The binder covers a mostly helical surface, where acidic side chains lie beside a run of leucines. The target is biogenesis of lysosome-related organelles complex 1 subunit 7 from Nephila pilipes, possibly a single domain of it, and the binder is a nanobody. All structures and effects on binding described here are computed, not measured.

Target: MDSDYSDEDMSSSVNEVSAILSRIRDFDVSNVDNEIDHLTHFDKCLEISENLDKFIEVINQFNLTNVDYLNKKKALILELALKCSKKLNALIPSP

Starting nanobody: DVQLVESGGGLVQPGGSLRLSCAASESFFSSSAMAWYRQGPGEQRELVAVIWRTGTTVYADSVKGRFTISRDNAKNMVYLLMSNLRPEDTAVYYCNRYATPPWGQGTQVTVSS

Co-folded model of the target and the binder:
Amino acid sequence: MDSDYSDEDMSSSVNEVSAILSRIRDFDVSNVDNEIDHLTHFDKCLEISENLDKFIEVINQFNLTNVDYLNKKKALILELALKCSKKLNALIPSP
Amino acid sequence: DVQLVESGGGLVQPGGSLRLSCAASESFFSSSAMAWYRQGPGEQRELVAVIWRTGTTVYADSVKGRFTISRDNAKNMVYLLMSNLRPEDTAVYYCNRYATPPWGQGTQVTVSS
């Protein structure tokens, strides 16, 4: 939420949005996919899953309907979140 | 302290429908995503569906087109509407996120002709 008190605060908020959009564009799906495949430790897997969840919630705040490649990137990121969730579940034995 | 309570399970014929509910404590529900899992007899627990706080969803391939996950953030509730049920959907169903303790008791779904 932008502050109402300064132009610098508003400029910082615009820079944050631009940085987030660039992060979506530059997100390396193949690298993360490979990382998930080689995970053996629950704590690292949980960290990745939590970070993907946070990223997805940020992505969900934007209307990407008119930005086709970002929409496709979002779909791939959702698939990674599912994959990571499955991996996380497999790293903890069922009760 | 009970953090997760699943309900709505039962015995149903193939092709039938059930709606599962999960009541979560506010502290547990405050996480950005919630999920349903299931564990069939003698099987490992598997992820069924995930829903993020803003309503985005993903599903395991085995349930796509048949199951719908939803949430009511004001009531700290997550739901799973199951349609066109099959015998292989027979399992105890749990809600959680990150597959971490504590787990609820689960709710049994049995699909049998």
């Amino acid at each position: 939420m932008d502050s109402d008190y300064s132009d610098e605060d508003m400029s910082s908020s615009v820079n944050e949005v631009s940085a987030i959009l660039s992060r979506i564009r530059d997100f390396d799906v193949s690298n993360v996919d490979n990382e998930i495949d080689h995970l053996t430790h629950f704590d690292k897997c949980l960290e990745i899953s939590e970070n993907l969840d946070k990223f997805i919630e940020v992505i969900n705040q934007f209307n990407l309907t008119n930005v086709d490649y970002l929409n496709k990137k979002k779909a791939l990121i959702l698939e990674l979140a599912l994959k990571c969730s499955k991996k996380l579940n497999a790293l903890i034995p069922s009760p | 302290d009970v953090q997760l309570v699943e309900s709505g399970g039962g015995l149903v014929q193939p092709g039938g429908s059930l709606r599962l509910s999960c009541a979560a404590s506010e502290s547990f529900f405050s996480s950005s995503a919630m999920a349903w899992y299931r564990q069939g007899p003698g099987e490992q627990r598997e992820l069924v569906a995930v829903i993020w706080r803003t309503g985005t969803t993903v599903y395991a391939d085995s349930v796509k087109g048949r199951f719908t996950i939803s949430r009511d953030n004001a009531k700290n509730m997550v739901y799973l509407l199951m349609s066109n049920l099959r015998p292989e959907d027979t399992a105890v169903y749990y809600c959680n996120r990150y597959a971490t303790p504590p787990w609820g008791q689960g709710t049994q779904v049995t699909v049998s002709s």

Numbering is sequential along each chain, with no antibody scheme. At the start, the nanobody's W52 in CDR2 and R97 and Y98 in CDR3 converge on target D53, while its framework residues Y37, R45 and L47 cover the area around target S85, K86 and N89.

## Candidate 1

What does T100L do in CDR3?

It brings a large predicted loss. T100 rests against target F42, which might seem to suit a hydrophobic leucine, yet the variant cannot be placed reliably on the target. That contact does not explain the result.

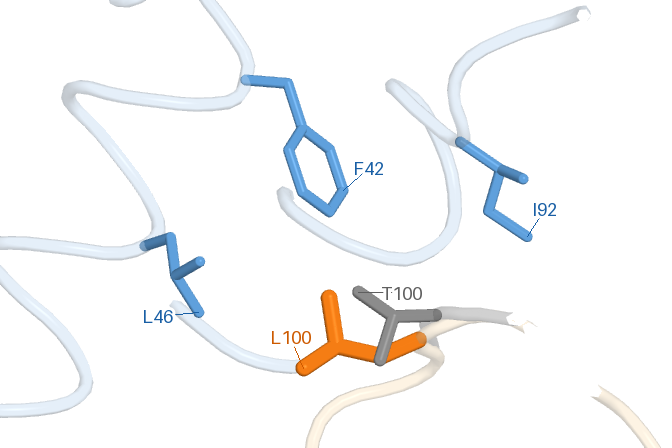
T100L is shown with the old side chain in gray, the new one in orange, and target F42, L46 and I92 in blue. Only one of the repeated predictions is pictured each time, with dashes for its possible hydrogen bonds; the text follows the consensus of the predictions, so the two can differ.

## Candidate 2

How does R53H+T56H+A99M compare with the start?

It comes out far behind in the prediction, with no dependable binding arrangement. Originally, the R53 backbone hydrogen-bonds to target E57, T56 bonds to target N60, and A99 lies against target N89. Larger side chains at 56 and 99 may crowd the helices, but the effects cannot be separated.

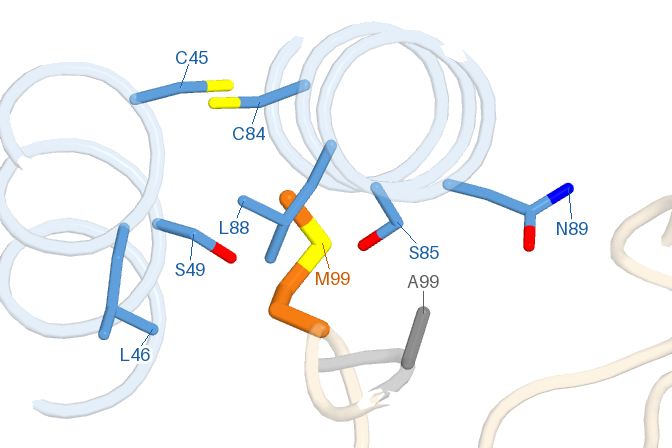
A99M is overlaid on the earlier pose, near target L46, S85, L88 and N89.

## Candidate 3

What follows from A33V in CDR1?

The variant is expected to be a much weaker binder. A33 only grazes target D53, and with valine the complex becomes uncertain. A branched, nonpolar group may sit poorly beside that carboxylate, at least with the present neighbors.

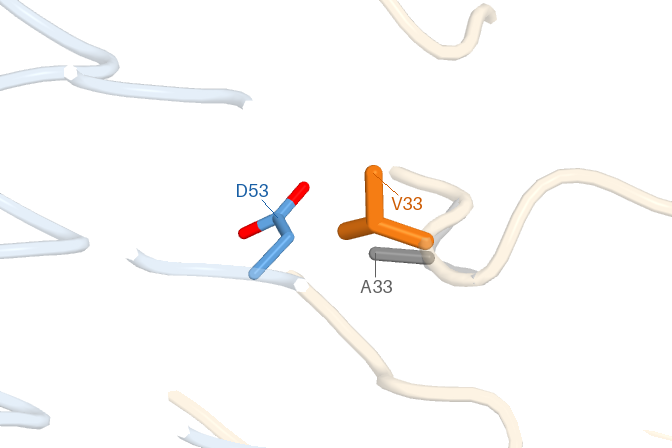
A33V is laid onto the earlier pose beside target D53.

## Candidate 4

How does T56V+Y59L+R97K fare?

It is computed to be strongly unfavorable, and its placement is unresolved. Valine lacks the hydroxyl that T56 offers target N60. Lysine keeps the charge of R97 but may not reproduce its salt bridge to target D53 and hydrogen bond to target S85. Y59 merely brushes target L82, though its replacement could also matter.

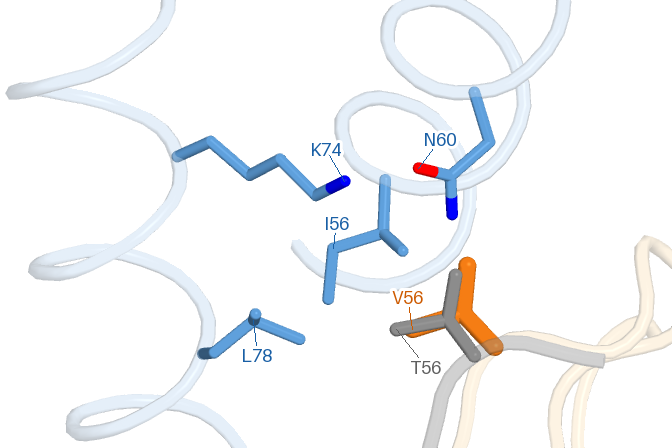
T56V appears among target I56, N60, K74 and L78.

## Candidate 5

What happens with T56S+Y98L+A99G?

A large loss is predicted, leaving no trustworthy complex. Y98 spreads across target L46, S49, E50 and L88 and hydrogen-bonds to target D53, which a leucine side chain cannot do. The other replacements each remove a methyl group, near target L78 and N89 respectively, so the cause may be shared.

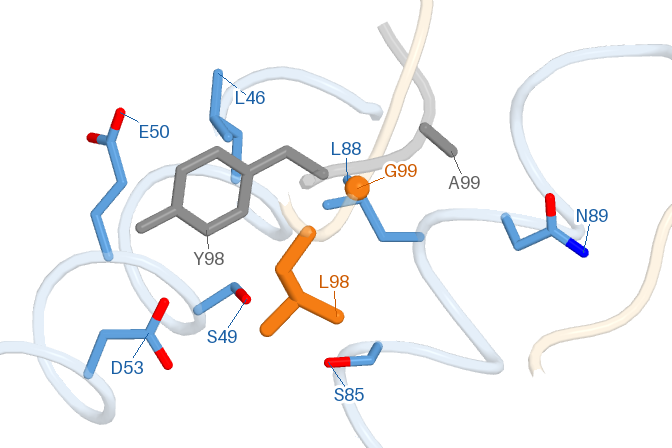
Y98L+A99G is superimposed on the earlier pose, with target L46, D53, L88 and N89.

## Candidate 6

What is the effect of R53V alone in CDR2?

It is predicted to be highly deleterious, with the binding orientation left in doubt. The binder's R53 bonds to target E57 through its backbone, which valine also has, so this contact does not account for the loss. Arginine's charge may help near so acidic a surface.

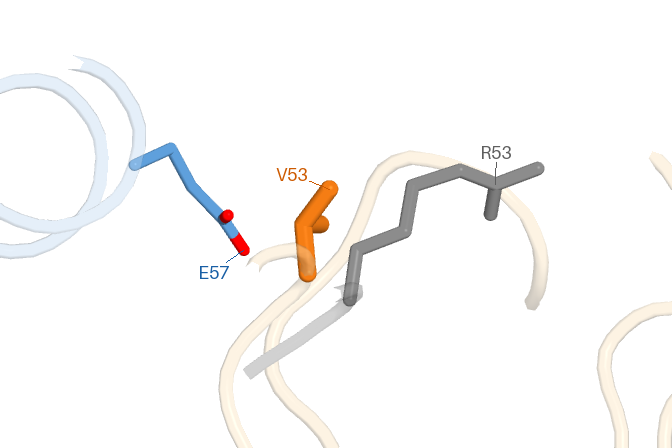
R53V is placed on the earlier pose next to target E57.

## Candidate 7

Where does A33S+T54G+T56S stand against the start?

It comes out ahead in the prediction and becomes the running best. S33 turns a marginal contact with target D53 into a hydrogen bond. G54 gives up threonine's contacts with target N60 but bonds to target E57 through its backbone. S56 retains target N60 and L78 and adds a hydrogen bond to target K74. Small hydroxyl groups plausibly suit these charged partners, although no single replacement can claim the gain.

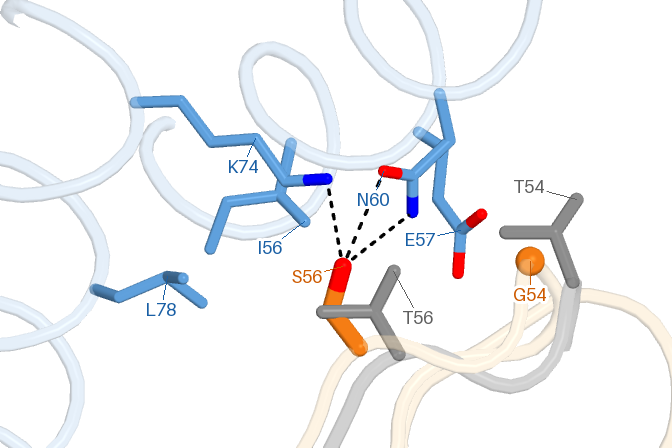
T54G+T56S is shown with target E57, N60, K74 and L78.

## Candidate 8

What does G54Y+G55Q+A99L do to this running best?

The expected result is a far weaker binder, without a credible docked structure. Beforehand, the G54 backbone bonds to target E57, G55 skims target N60, and A99 meets target N89. All three gain bulk, which may crowd the interface or restrict the CDR2 turn.

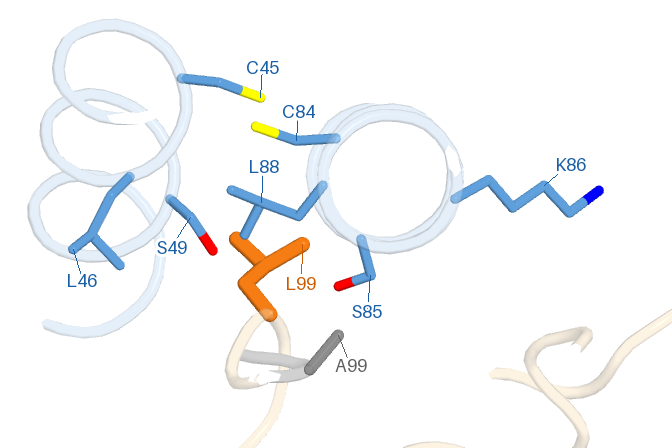
A99L is overlaid on the earlier pose among target L46, S49, S85 and L88.

## Candidate 9

How does S33A+G55T+V58N turn out?

It falls far behind in the prediction, and its contacts cannot be assigned. Alanine removes the hydroxyl that bonds to target D53, and threonine replaces a flexible glycine near target N60. Asparagine puts a polar amide where V58 nestles against target L78 and L82. Any of these could contribute.

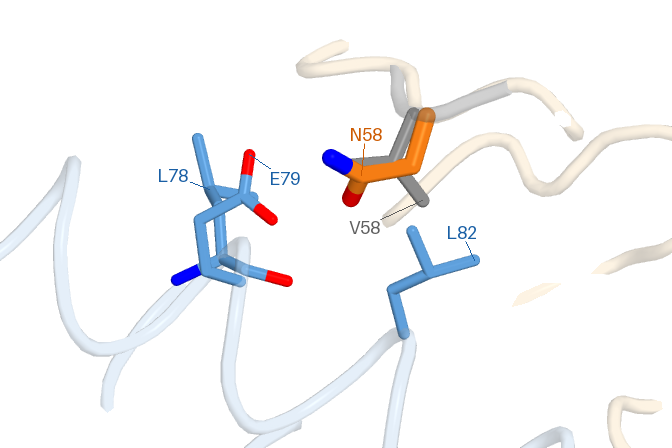
V58N is laid onto the earlier pose by target L78, E79 and L82.

## Candidate 10

What comes of Y98I by itself?

The predicted loss is large, and no settled complex emerges. Isoleucine is hydrophobic, like target L46 and L88, but cannot replace tyrosine's hydrogen bond to target D53. This suggests that position 98 needs reach and a polar tip.

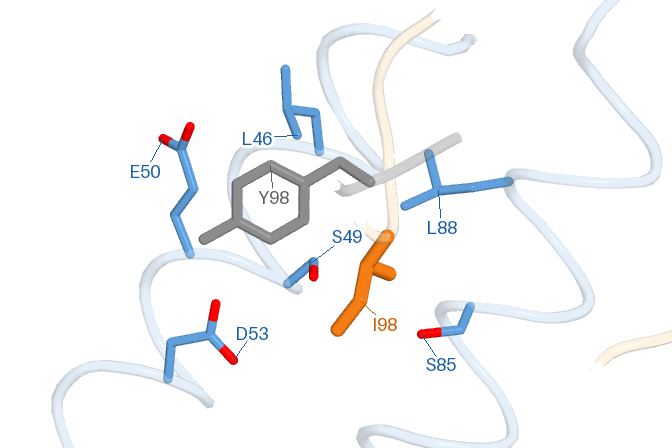
Y98I faces target L46, S49, E50, D53 and L88.

## Candidate 11

How does S33P+G54L+Y98K compare?

It is computed to be favorable, and all three replacements carry forward. K98 keeps tyrosine's contact with target L46 and L88, hydrogen-bonds to target S49 and forms a salt bridge with target D53. A hydrocarbon stem ending in a positive charge seems well matched to that mixed patch.

L54 exchanges the backbone bond to target E57 for packing against target N60 and Q61. P33 touches target D53 without serine's hydrogen bond. The combined gain does not show that each replacement helps.

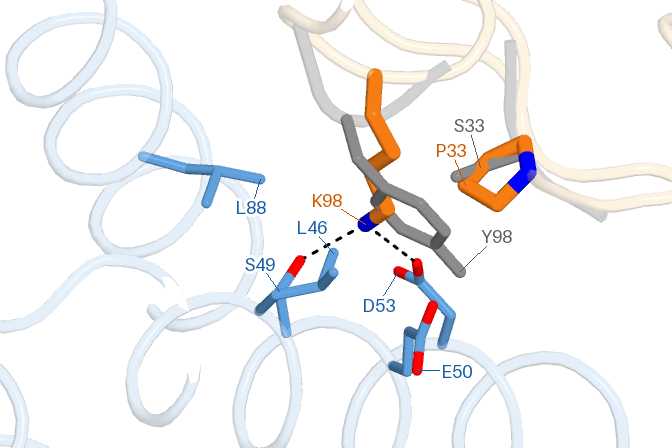
S33P+Y98K is shown with target L46, S49, D53 and L88.

## Candidate 12

What results from P33L+R53S+K98R?

The set is predicted to be strongly deleterious. L33 still touches target D53, and S53 adds a hydrogen bond to target E57. R98 keeps the salt bridge to target D53 but leaves target L46 and L88 for E50, while S56 loses its bond to target K74. These losses, or removal of the charge at 53, may outweigh the new contacts.

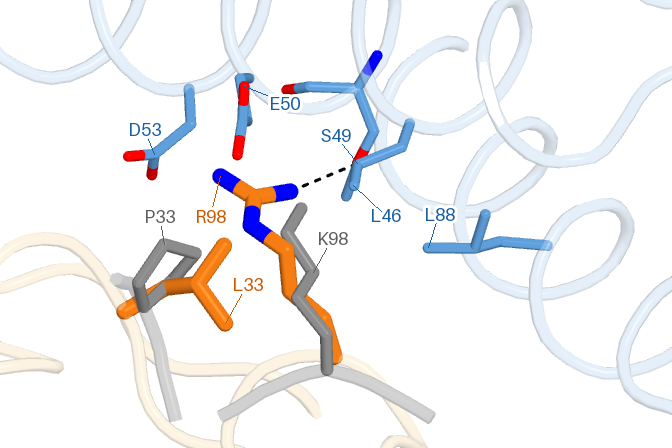
P33L+K98R appears beside target L46, S49, E50, D53 and L88.

## Candidate 13

Which way does P33V+L54G+A99G move the design?

It comes out behind in the prediction. V33 stays against target D53, while G54 regains the backbone bond to target E57 at the expense of contact with target N60 and Q61. G99 loses target N89 and only grazes target I92, and K98 slips off target L46. Reduced packing is a plausible cause.

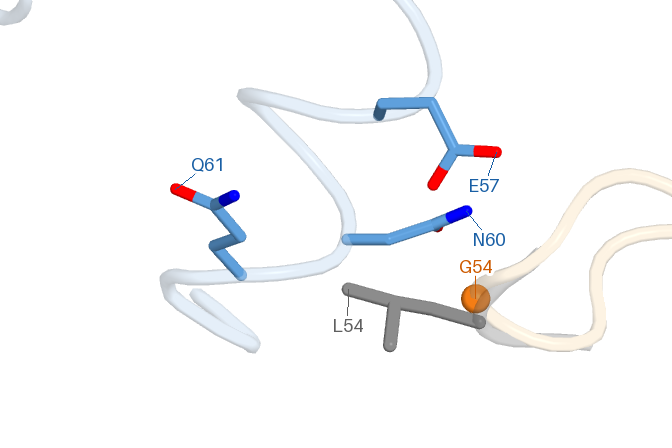
L54G is shown near target E57, N60 and Q61.

## Candidate 14

What does the reversion P33S do?

It gives a predicted gain and is kept in the running best. Serine hydrogen-bonds to target D53, where proline only rests against it. Neighboring S32 also gains a bond to target D53 and contact with target E57. This isolated replacement supports a small donor at 33, and suggests that candidate 11 advances despite its proline.

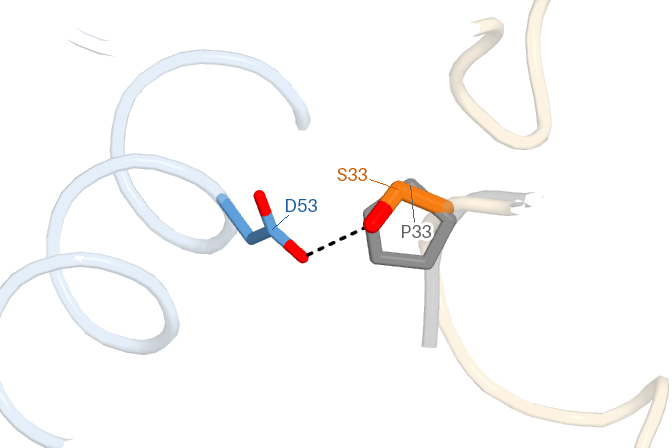
P33S is shown beside target D53.

## Candidate 15

How does S56I+V58T+P101R perform?

It is computed to be very unfavorable. The binder's I56 lies against target N60 and L78 but forfeits serine's hydrogen bonds to target N60 and K74. T58 keeps target L82 and loses L78, and R101 only skims target P93, against which proline sits closely. The salt bridge that R97 now makes with target E50 also disappears. Several of these losses may add together.

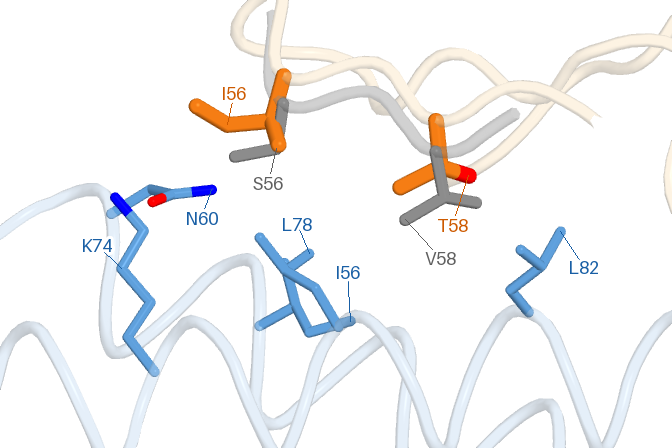
S56I+V58T appears with target N60, K74, L78 and L82.

## Candidate 16

What is the outcome of V58I+R97I+K98E?

A much weaker binder is expected, with no reliable fit to the target. R97 and K98 form salt bridges with target E50 and D53, respectively. Removing one charge and reversing the other probably turns attraction into repulsion. The effect of enlarging V58 beside target L78 and L82 cannot be separated out.

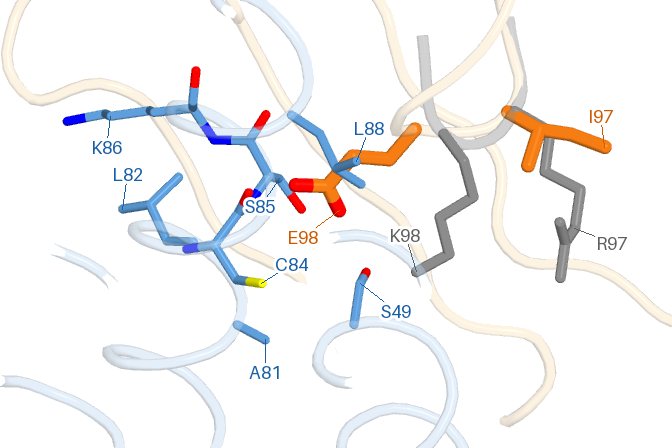
R97I+K98E is overlaid on the earlier pose near target S49, S85 and L88.

## The resulting design

The overall best is candidate 14, which carries A33S+T54L+T56S+Y98K and is expected to be a far stronger binder than the start.

Final nanobody: DVQLVESGGGLVQPGGSLRLSCAASESFFSSSSMAWYRQGPGEQRELVAVIWRLGSTVYADSVKGRFTISRDNAKNMVYLLMSNLRPEDTAVYYCNRKATPPWGQGTQVTVSS

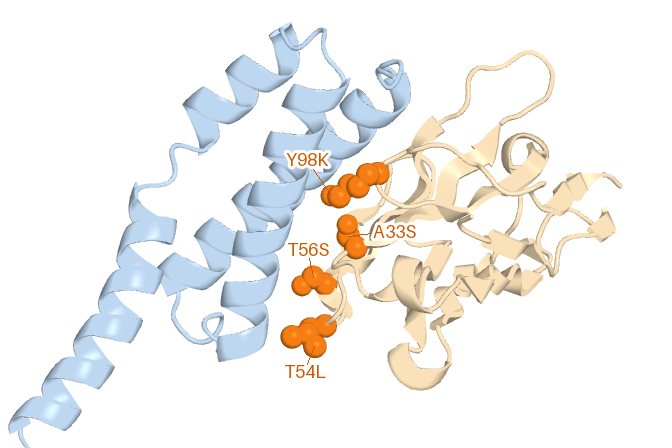
The whole final complex shows the target in pale blue and the binder in pale orange, with side chains that differ from the start as orange spheres.

The predictions favor surrounding target D53 with hydrogen-bond donors and positive charge, supplied by the binder's S32, S33, W52 and K98, with R97 pairing with target E50. Position 33 does best with serine, and position 98 appears to need a long, polar-tipped side chain that also lies against target L46 and L88.

In CDR2, the favored pattern keeps R53 and places leucine at 54 against target N60 and Q61, a small hydroxyl at 56 for target N60 and K74, and hydrophobic V58 on target L78 and L82. The last three preferences rest on combined replacements. W52 and the framework contacts around target S85, K86 and N89 persist but are untested.

The predictions disfavor the single replacements A33V, R53V, Y98I and T100L. More tentatively, they argue against replacing the binder's G55, A99 or P101, putting arginine at 98, or stripping positive charge from CDR3.